Interviewer: The target is a bacterial VOC domain-containing protein: MSLKFSPGKNIAIKVPNHEFEQTVAFYADILGLTRLSLQDVDAVDSVAFEFGDKNLWIDAVDNLSQAEVWLEIATNSIEEAANYLEQKGVSRRDKIEPLPSGLKGFWISSPTNIIHLIHEEPVSR

The starting nanobody, numbered sequentially like the target, is: QVQLVESGGGSVQAGGSLRLSCAASGNTSSIYVMGWFRQAPGKEREGVAALIIGDGSTYYADSVKGRFTVSLDNAKNTVYLQMNSLKPEDTALYYCAAAYLVWYKLWNSANSYDYWGQGTQVTVSA

Computed backbone of the complex, before any changes:
């Protein structure tokens, strides 16, 4: 089996709190993207938009000085991916944000410190 | 390479019950969430219920809370939707869906799901 990586479905733009409303307005009102209805939220600190076959998140983050983009990558074997990336010297960032409960995954930094969630897509057996 | 097969649809009178089944086959070991969606004629597809495989968490649309229950049989890789106190507005084509990752705030977003069944019809007479 060949280890493979592919794009995931979620892109997040993490923004300083004071930039949140104007950023949401840009995508919603100026670009006209469709806003997704989020469930089970009490405070508006995240908004998601349809973005082709992906979800584009705008997340307000405390004490952030400038916007960051976080990406998602799927792999066909989470255990092989972890070993491979370690051997290539890729930095793990497992404490940067909790994973969704029950997910096989981990966080990494690219060489330019772009955060990526790595999660597993199953393979045929 | 996941296949989803729904069953259990049919016709009942209002107040009745039905139990839908969704059997998952293929490479199911990394499925994170299984959900039920429905689409009535002339309406958008809407999320009905979802279950997180890893911790058993469940989510329901407000319109079905207290009437519908989603459950999992791990041994059979089968998810069920028990539908009680059915109403005419529950009439729809019901789809099973599965995904490798869905952020919980988007459990009801069809765009987030990777695999879909062909659907099973539920018809509720007044």
């Amino acid at each position: 089996m060949s280890l493979k990586f592919s794009p995931g479905k979620n892109i997040a733009i993490k923004v300083p709190n004071h930039e949140f409303e104007q950023t949401v307005a840009f995508y919603a009102d100026i670009l006209g993207l469709t806003r997704l209805s989020l469930q089970d939220v009490d405070a508006v600190d995240s908004v998601a938009f349809e973005f082709g076959d992906k979800n584009l998140w705008i997340d307000a983050v405390d004490n952030l000085s400038q916007a960051e983009v976080w990406l998602e990558i799927a792999t066909n074997s989470i255990e092989e991916a972890a070993n491979y990336l370690e051997q290539k010297g890729v930095s793990r960032r497992d404490k940067i944000e909790p994973l969704p409960s029950g997910l096989k995954g981990f966080w990494i930094s690219s060489p330019t410190n772009i955060i990526h969630l790595i999660h597993e897509e199953p393979v045929s057996r | 390479q996941v296949q989803l097969v729904e069953s259990g649809g049919g016709s009942v009178q209002a107040g009745g019950s039905l139990r839908l089944s969704c059997a998952a086959s293929g490479n199911t070991s990394s499925i994170y969430v299984m959900g039920w969606f429905r689409q009535a004629p002339g309406k958008e597809r809407e999320g009905v219920a979802a279950l997180i495989i890893g911790d058993g968490s469940t989510y329901y649309a407000d319109s079905v809370k207290g009437r519908f229950t989603v459950s999992l049989d791990n041994a059979k890789n089968t998810v069920y939707l028990q539908m009680n106190s059915l109403k005419p507005e529950d009439t729809a084509l019901y789809y099973c869906a599965a995904a490798y990752l869905v952020w919980y705030k988007l459990w009801n977003s069809a765009n987030s799901y990777d695999y879909w069944g062909q659907g099973t019809q539920v018809t509720v007479s007044a």

All structures and effects of sequence changes here are computed predictions rather than measurements.

How does N108Y in the binder affect recognition of the target?

Designer: Predicted recognition suffers. N108, in the binder's CDR3 loop, rests against target Q39. The tyrosine variant has no reliable pose, so its contacts cannot explain the loss. The starting design remains our reference.

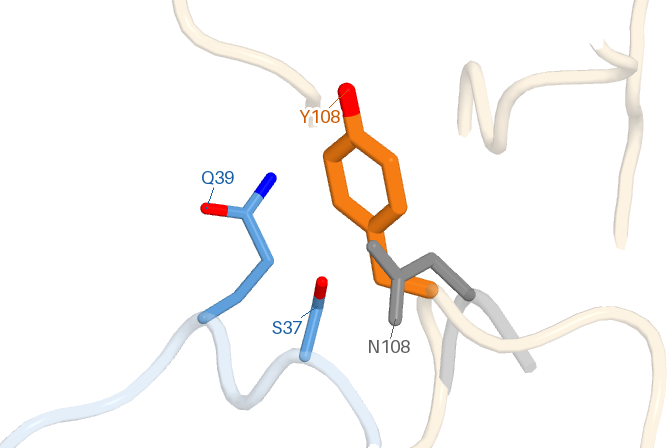
N108Y beside target S37 and Q39, with the old side chain gray, the new one orange and target residues blue. These views use one predicted model apiece and draw its polar contacts as dashes; some don't hold up in repeat predictions, and the text doesn't count them.

Interviewer: Is combining L101I, N108S and N111T deleterious to binding?

Designer: Yes, it is predicted to be, and the reference stays. In CDR3, L101 sits against target E72, P100, L103 and H119, N108 meets target Q39, and N111 only grazes the surface. The variant cannot be placed with confidence. Isoleucine branches closer to the backbone and may fit less well, but its effect is not isolated.

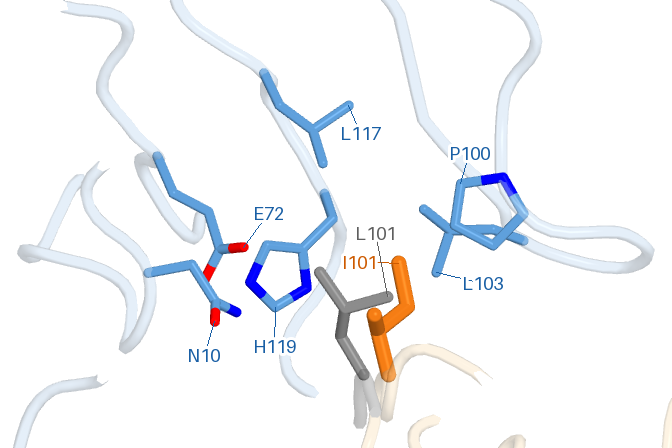
L101I laid onto the earlier design's pose, near target E72, P100, L103 and H119.

Interviewer: Does a design with L101K, W103M and N111D retain, exceed or fall short of the reference's binding?

Designer: It falls short in the prediction and is set aside. Binder W103 lies against target N10, W57, P100 and W107. Removing that ring while putting a charge at the partly hydrophobic site of binder L101 could be costly, though no dependable pose emerges to confirm it.

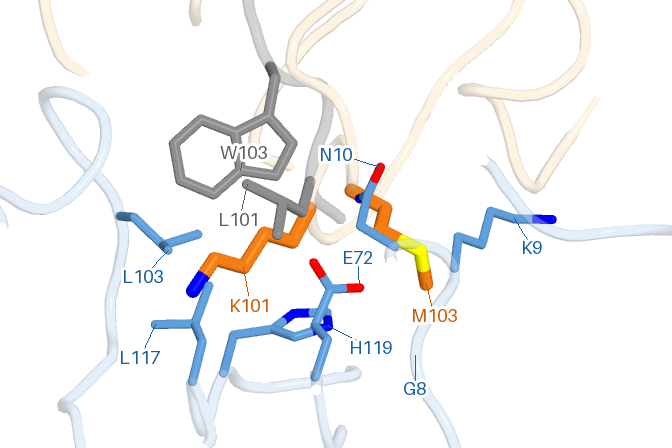
W103M and L101K laid onto the earlier design's pose, near target N10, E72, L103 and H119.

Interviewer: What does S112N do to the strength of the complex?

Designer: It strengthens the modelled complex. In CDR3, S112 hardly reaches target K9 and N55. Asparagine forms a hydrogen bond to N55, while its backbone bonds to K9. The longer amide side chain seems to span a gap that serine cannot. This design becomes the reference.

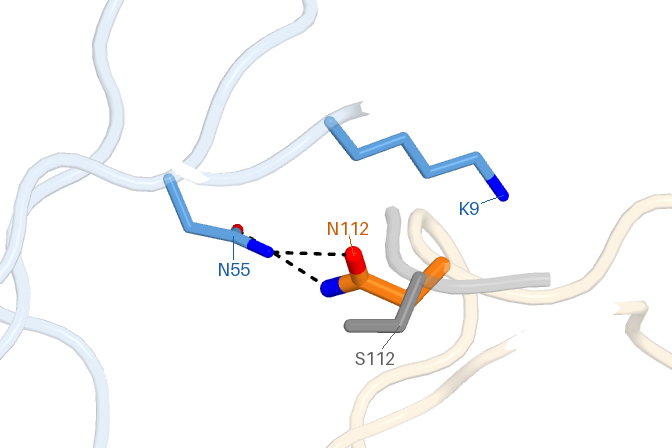
S112N with target K9 and N55.

Interviewer: Can you help me understand how S30P with L101Y affects recognition?

Designer: Predicted recognition suffers badly, so neither is kept. S30, in CDR1, touches target E120 and P122, and the variant has no trustworthy placement. Proline could distort CDR1, or the tyrosine hydroxyl could be hard to accommodate near target L103 and H119.

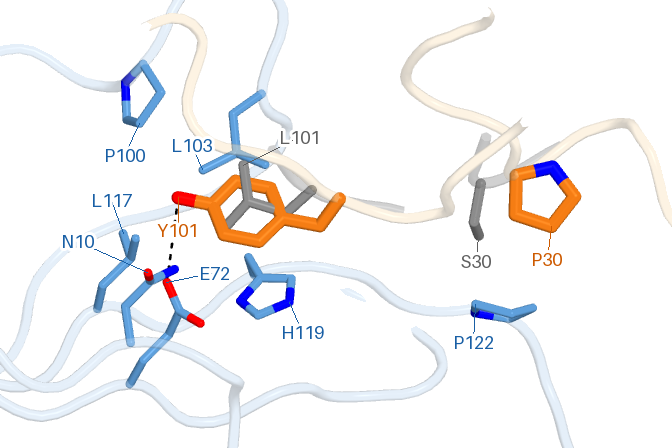
L101Y and S30P with target E72, L103, H119 and P122.

Interviewer: Are L101F, Y104P and N108Y together deleterious?

Designer: No, they are predicted to be advantageous, and all three enter the reference. Binder F101 keeps leucine's partners and adds target L117, suggesting a fuller fit. Y104P gives up a hydrogen bond to target D40, leaving proline just brushing target P100 and S101. Binder Y108 trades packing on target Q39 for packing on S37 and a hydrogen bond to its backbone.

Elsewhere, binder S57 gains a hydrogen bond to target S101, and binder S30 leaves target E120. N108Y alone is unfavorable in the starting design, so either its value depends on context or the other changes outweigh it.

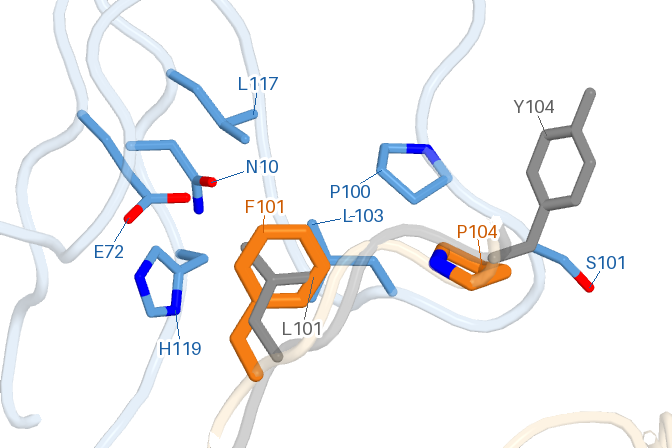
L101F and Y104P with target P100, S101, L103, L117 and H119.

Interviewer: How does binding with W103R and D114W compare with the reference?

Designer: It is predicted to fall far short, and both are dropped. Binder R103 forms a salt bridge with target E72 but loses tryptophan's packing on P100 and L117. D114W, also in CDR3, replaces a close like-charge approach to target E121 with packing, yet sacrifices a salt bridge to target K9. The backbone bond to K9 also shifts from binder N112 to N111. The lost packing and K9 pairing may outweigh the gains.

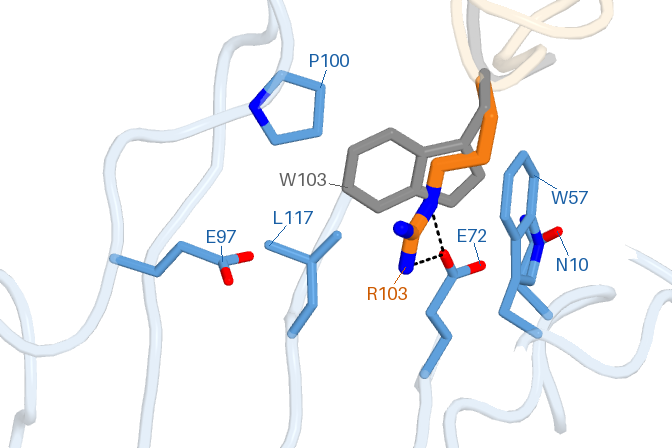
W103R with target N10, W57, E72, P100 and L117.

Interviewer: What do Y32H and I52N do to the strength of the complex?

Designer: They weaken it in the model, so the reference stands. In CDR1, H32 keeps tyrosine's hydrogen bond to the target S101 backbone but no longer packs against that residue. In CDR2, N52 bonds to the same backbone, which isoleucine scarcely reaches. However, binder D55 loses its hold on target G102, and binder S57 its bond to S101. The new bond apparently comes at the expense of an existing network.

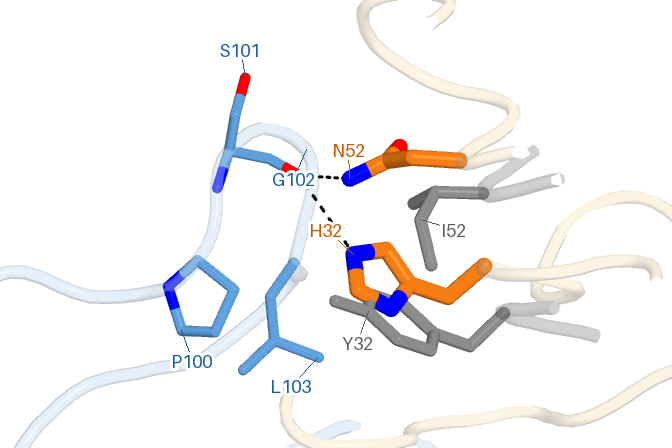
Y32H and I52N with target P100, S101, G102 and L103.

Interviewer: How well does the binder recognise the target with Y100D and F101V?

Designer: Far less well, by prediction, and neither carries forward. Binder Y100 lies on target E121 and P122, while binder F101 occupies the patch around target L103. No convincing pose emerges for the variant. Aspartate may be repelled by E121, and valine may be too small for the patch.

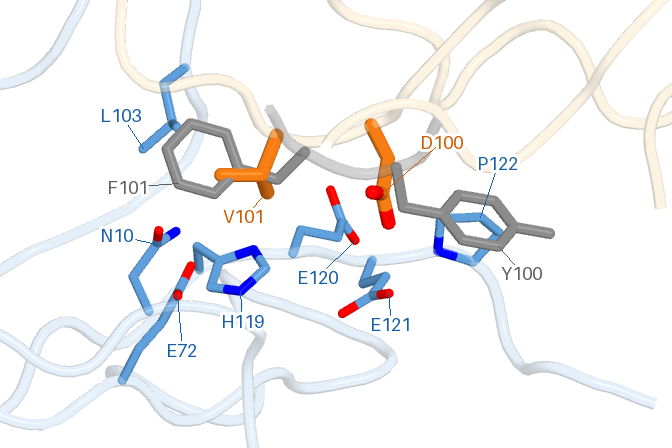
F101V and Y100D with target L103, H119, E121 and P122.

Interviewer: Is W103H with N111K deleterious?

Designer: No, the pair is computed to be advantageous and joins the reference. Binder H103 keeps contact with target W57 while giving up N10, P100 and L117. Binder K111 now packs against target E50, which asparagine only skims. The opposite charges may help, although no salt bridge is modelled. The contacts do not show why histidine would help, and neither change can take the credit alone.

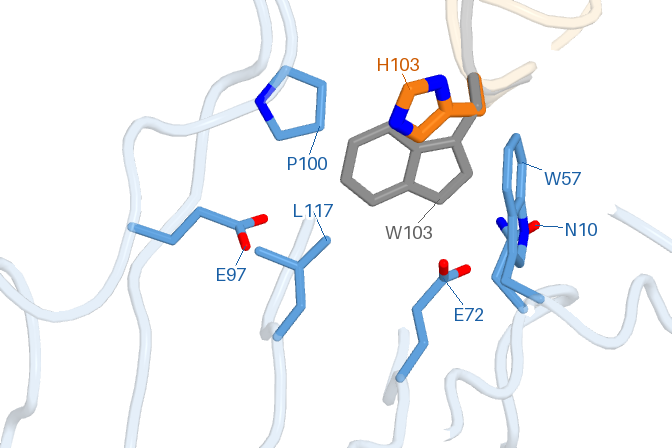
W103H with target N10, W57, P100 and L117.

Interviewer: Does the F101L, Y108L and N112S variant retain, exceed or fall short of the reference's binding?

Designer: Its expected binding falls far short, leaving the reference unchanged. In the reference, binder F101 and N112 both bond to target K9 through their backbones, N112 also bonds to target N55, and binder Y108 bonds to the backbone of target S37 and L38. Smaller side chains plausibly loosen these anchors together, but the variant's placement is too uncertain to tell.

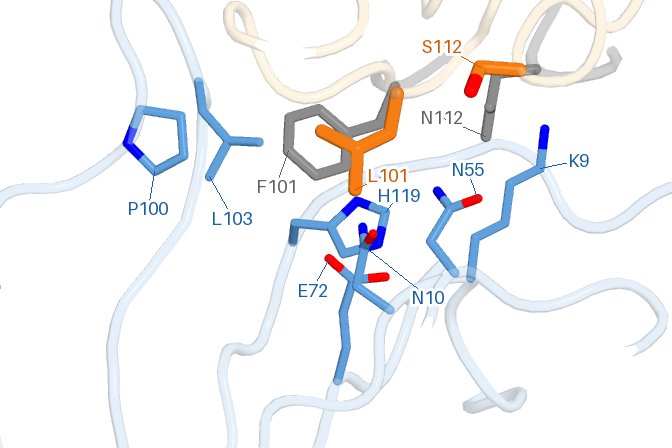
F101L and N112S with target K9, N55, L103 and H119.

Interviewer: What happens to the strength of the complex with Y32E and Y100D?

Designer: Its predicted strength drops sharply, and the pair is discarded. Binder Y32 covers target S101, G102 and L103, and binder Y100 covers target E121 and P122. Without a credible new pose, I can only infer that acidic side chains replace these rings poorly, particularly beside a target glutamate.

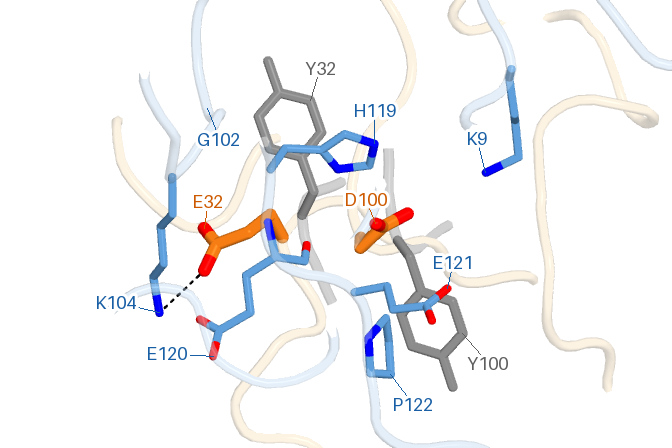
Y100D and Y32E with target G102, E120, E121 and P122.

Interviewer: I wonder what effect N112Y has on recognition.

Designer: Modelled recognition suffers greatly, so asparagine stays. Tyrosine still hydrogen bonds to target N55 and also packs against it, but the backbone bond to target K9 disappears. So does the salt bridge from binder D114 to K9, while binder L106 and Y108 lose packing on target N55 and L38, respectively. The bulky ring seems to push neighbouring parts of CDR3 out of position.

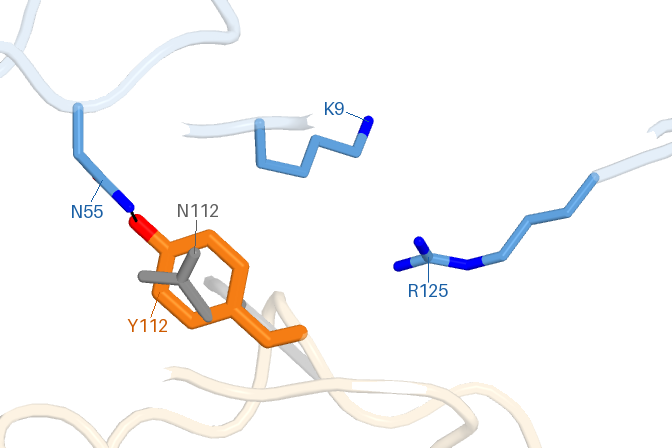
N112Y with target K9, N55 and R125.

Interviewer: Do H103W and Y108F harm binding?

Designer: Yes, they are predicted to be deleterious, and neither is kept. Binder W103 adds target P100, W107 and L117 to the W57 contact. Binder F108, lacking the hydroxyl, loses the bonds to the target S37 and L38 backbone and touches only Q39. Binder Y32 and S57 also lose contacts with target S101, and binder K105 with W57. The missing hydroxyl is a plausible cause, but it is not isolated.

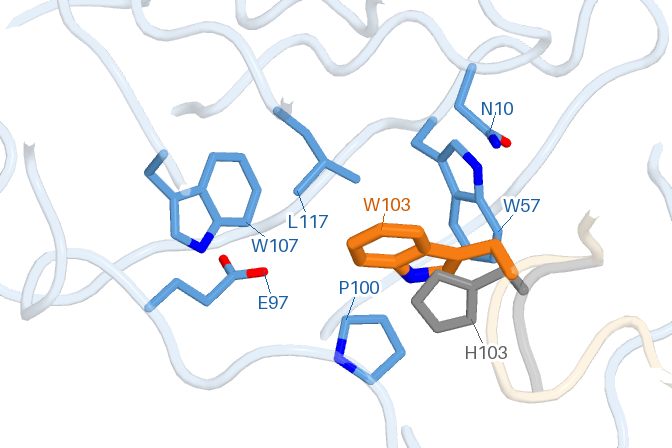
H103W with target W57, P100, W107 and L117.

Interviewer: Where does P104K leave binding relative to the reference?

Designer: It falls short in the prediction, so proline remains. In the reference, binder P104 rests on target P100, whereas lysine only brushes target Q39. Binder S30 gains contact with target E120, and binder N112 with target K9, but binder Y32, D55 and S57 each lose a contact at target S101 or G102. Proline's rigidity may help keep the binder seated on that loop.

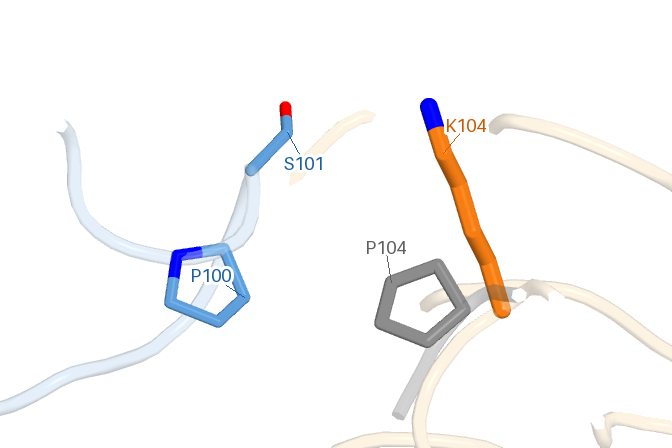
P104K with target P100 and S101.

Interviewer: What do S30N, Y100P and N112K do to the strength of the complex?

Designer: They are expected to weaken it severely, and the reference holds. Binder S30 and Y100 both meet target P122, and binder N112 links target K9 and N55. The variant has no reliable arrangement. Proline removes an aromatic surface and may bend CDR3, while lysine could be repelled by K9.

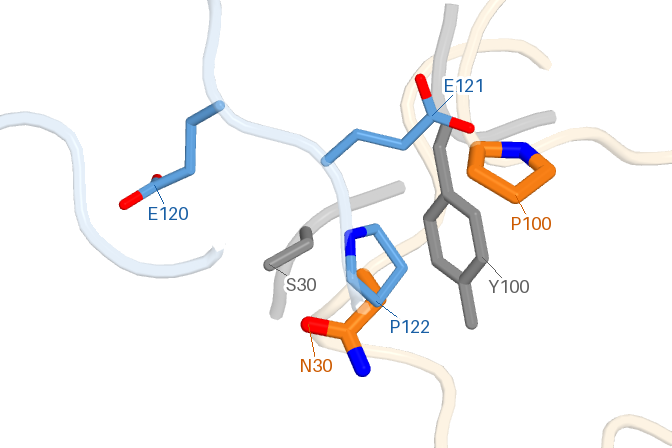
Y100P and S30N with target E120, E121 and P122.

Interviewer: How does N112L affect recognition of the target?

Designer: Predicted recognition suffers heavily, and the change is not kept. Leucine makes only glancing contact with target N55, and the hydrogen bonds to both N55 and K9 are gone. Since leucine is close to asparagine in size, polarity appears to matter here as well as fit.

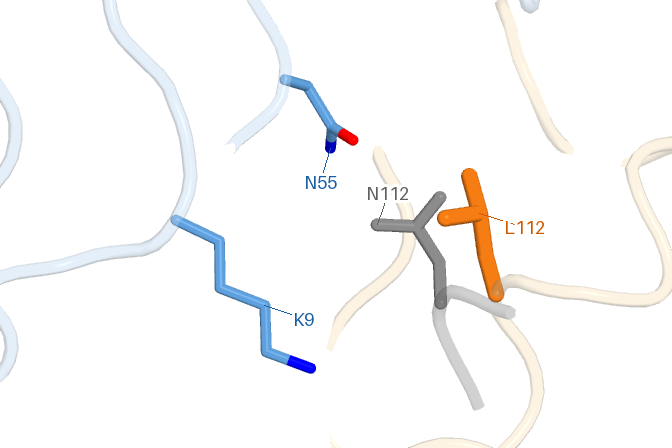
N112L with target K9 and N55.

Interviewer: Which design is best overall?

Designer: The one carrying L101F, W103H, Y104P, N108Y, N111K and S112N. Its predicted binding is far better than the starting design's, with moderate confidence in the interface. Its sequence is: QVQLVESGGGSVQAGGSLRLSCAASGNTSSIYVMGWFRQAPGKEREGVAALIIGDGSTYYADSVKGRFTVSLDNAKNTVYLQMNSLKPEDTALYYCAAAYFVHPKLWYSAKNYDYWGQGTQVTVSA

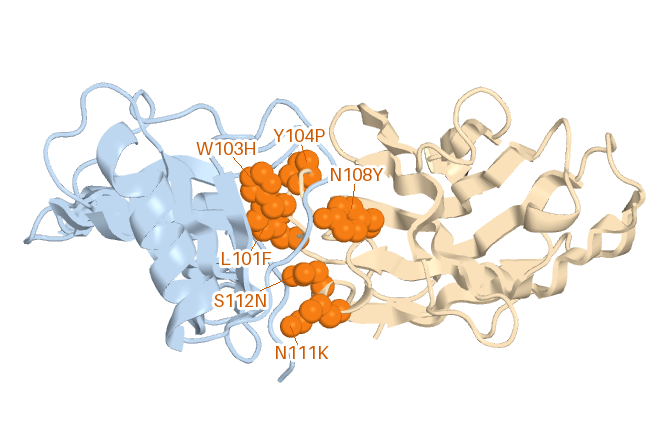
The whole final complex, with the target pale blue, the binder pale orange and side chains that differ from the start as orange spheres.

Interviewer: What does this target want from a binder?

Designer: The predictions favor an interface carried mostly by CDR3. The clearest preferences, from single changes, are a compact amide at binder position 112, beside target K9 and N55, and proline over lysine at binder position 104.

Combined changes suggest keeping the binder's aromatic rings: Y100 on target E121 and P122, F101 against target L103 and H119, and Y108 with its hydroxyl available to the target backbone. The favored design also sets binder H103 and L106 against target W57, binder K111 beside target E50, and binder D114 opposite target K9. Outside CDR3, binder Y32, D55 and S57 hold the target's S101 loop through hydrogen bonds.

On the binder, the predictions argue against bulky or nonpolar residues at 112 and, less directly, against acids at 32 and 100 or smaller side chains at 101. Several disfavored designs gain a contact while disturbing the bonds around target K9 or S101, so those networks appear worth protecting.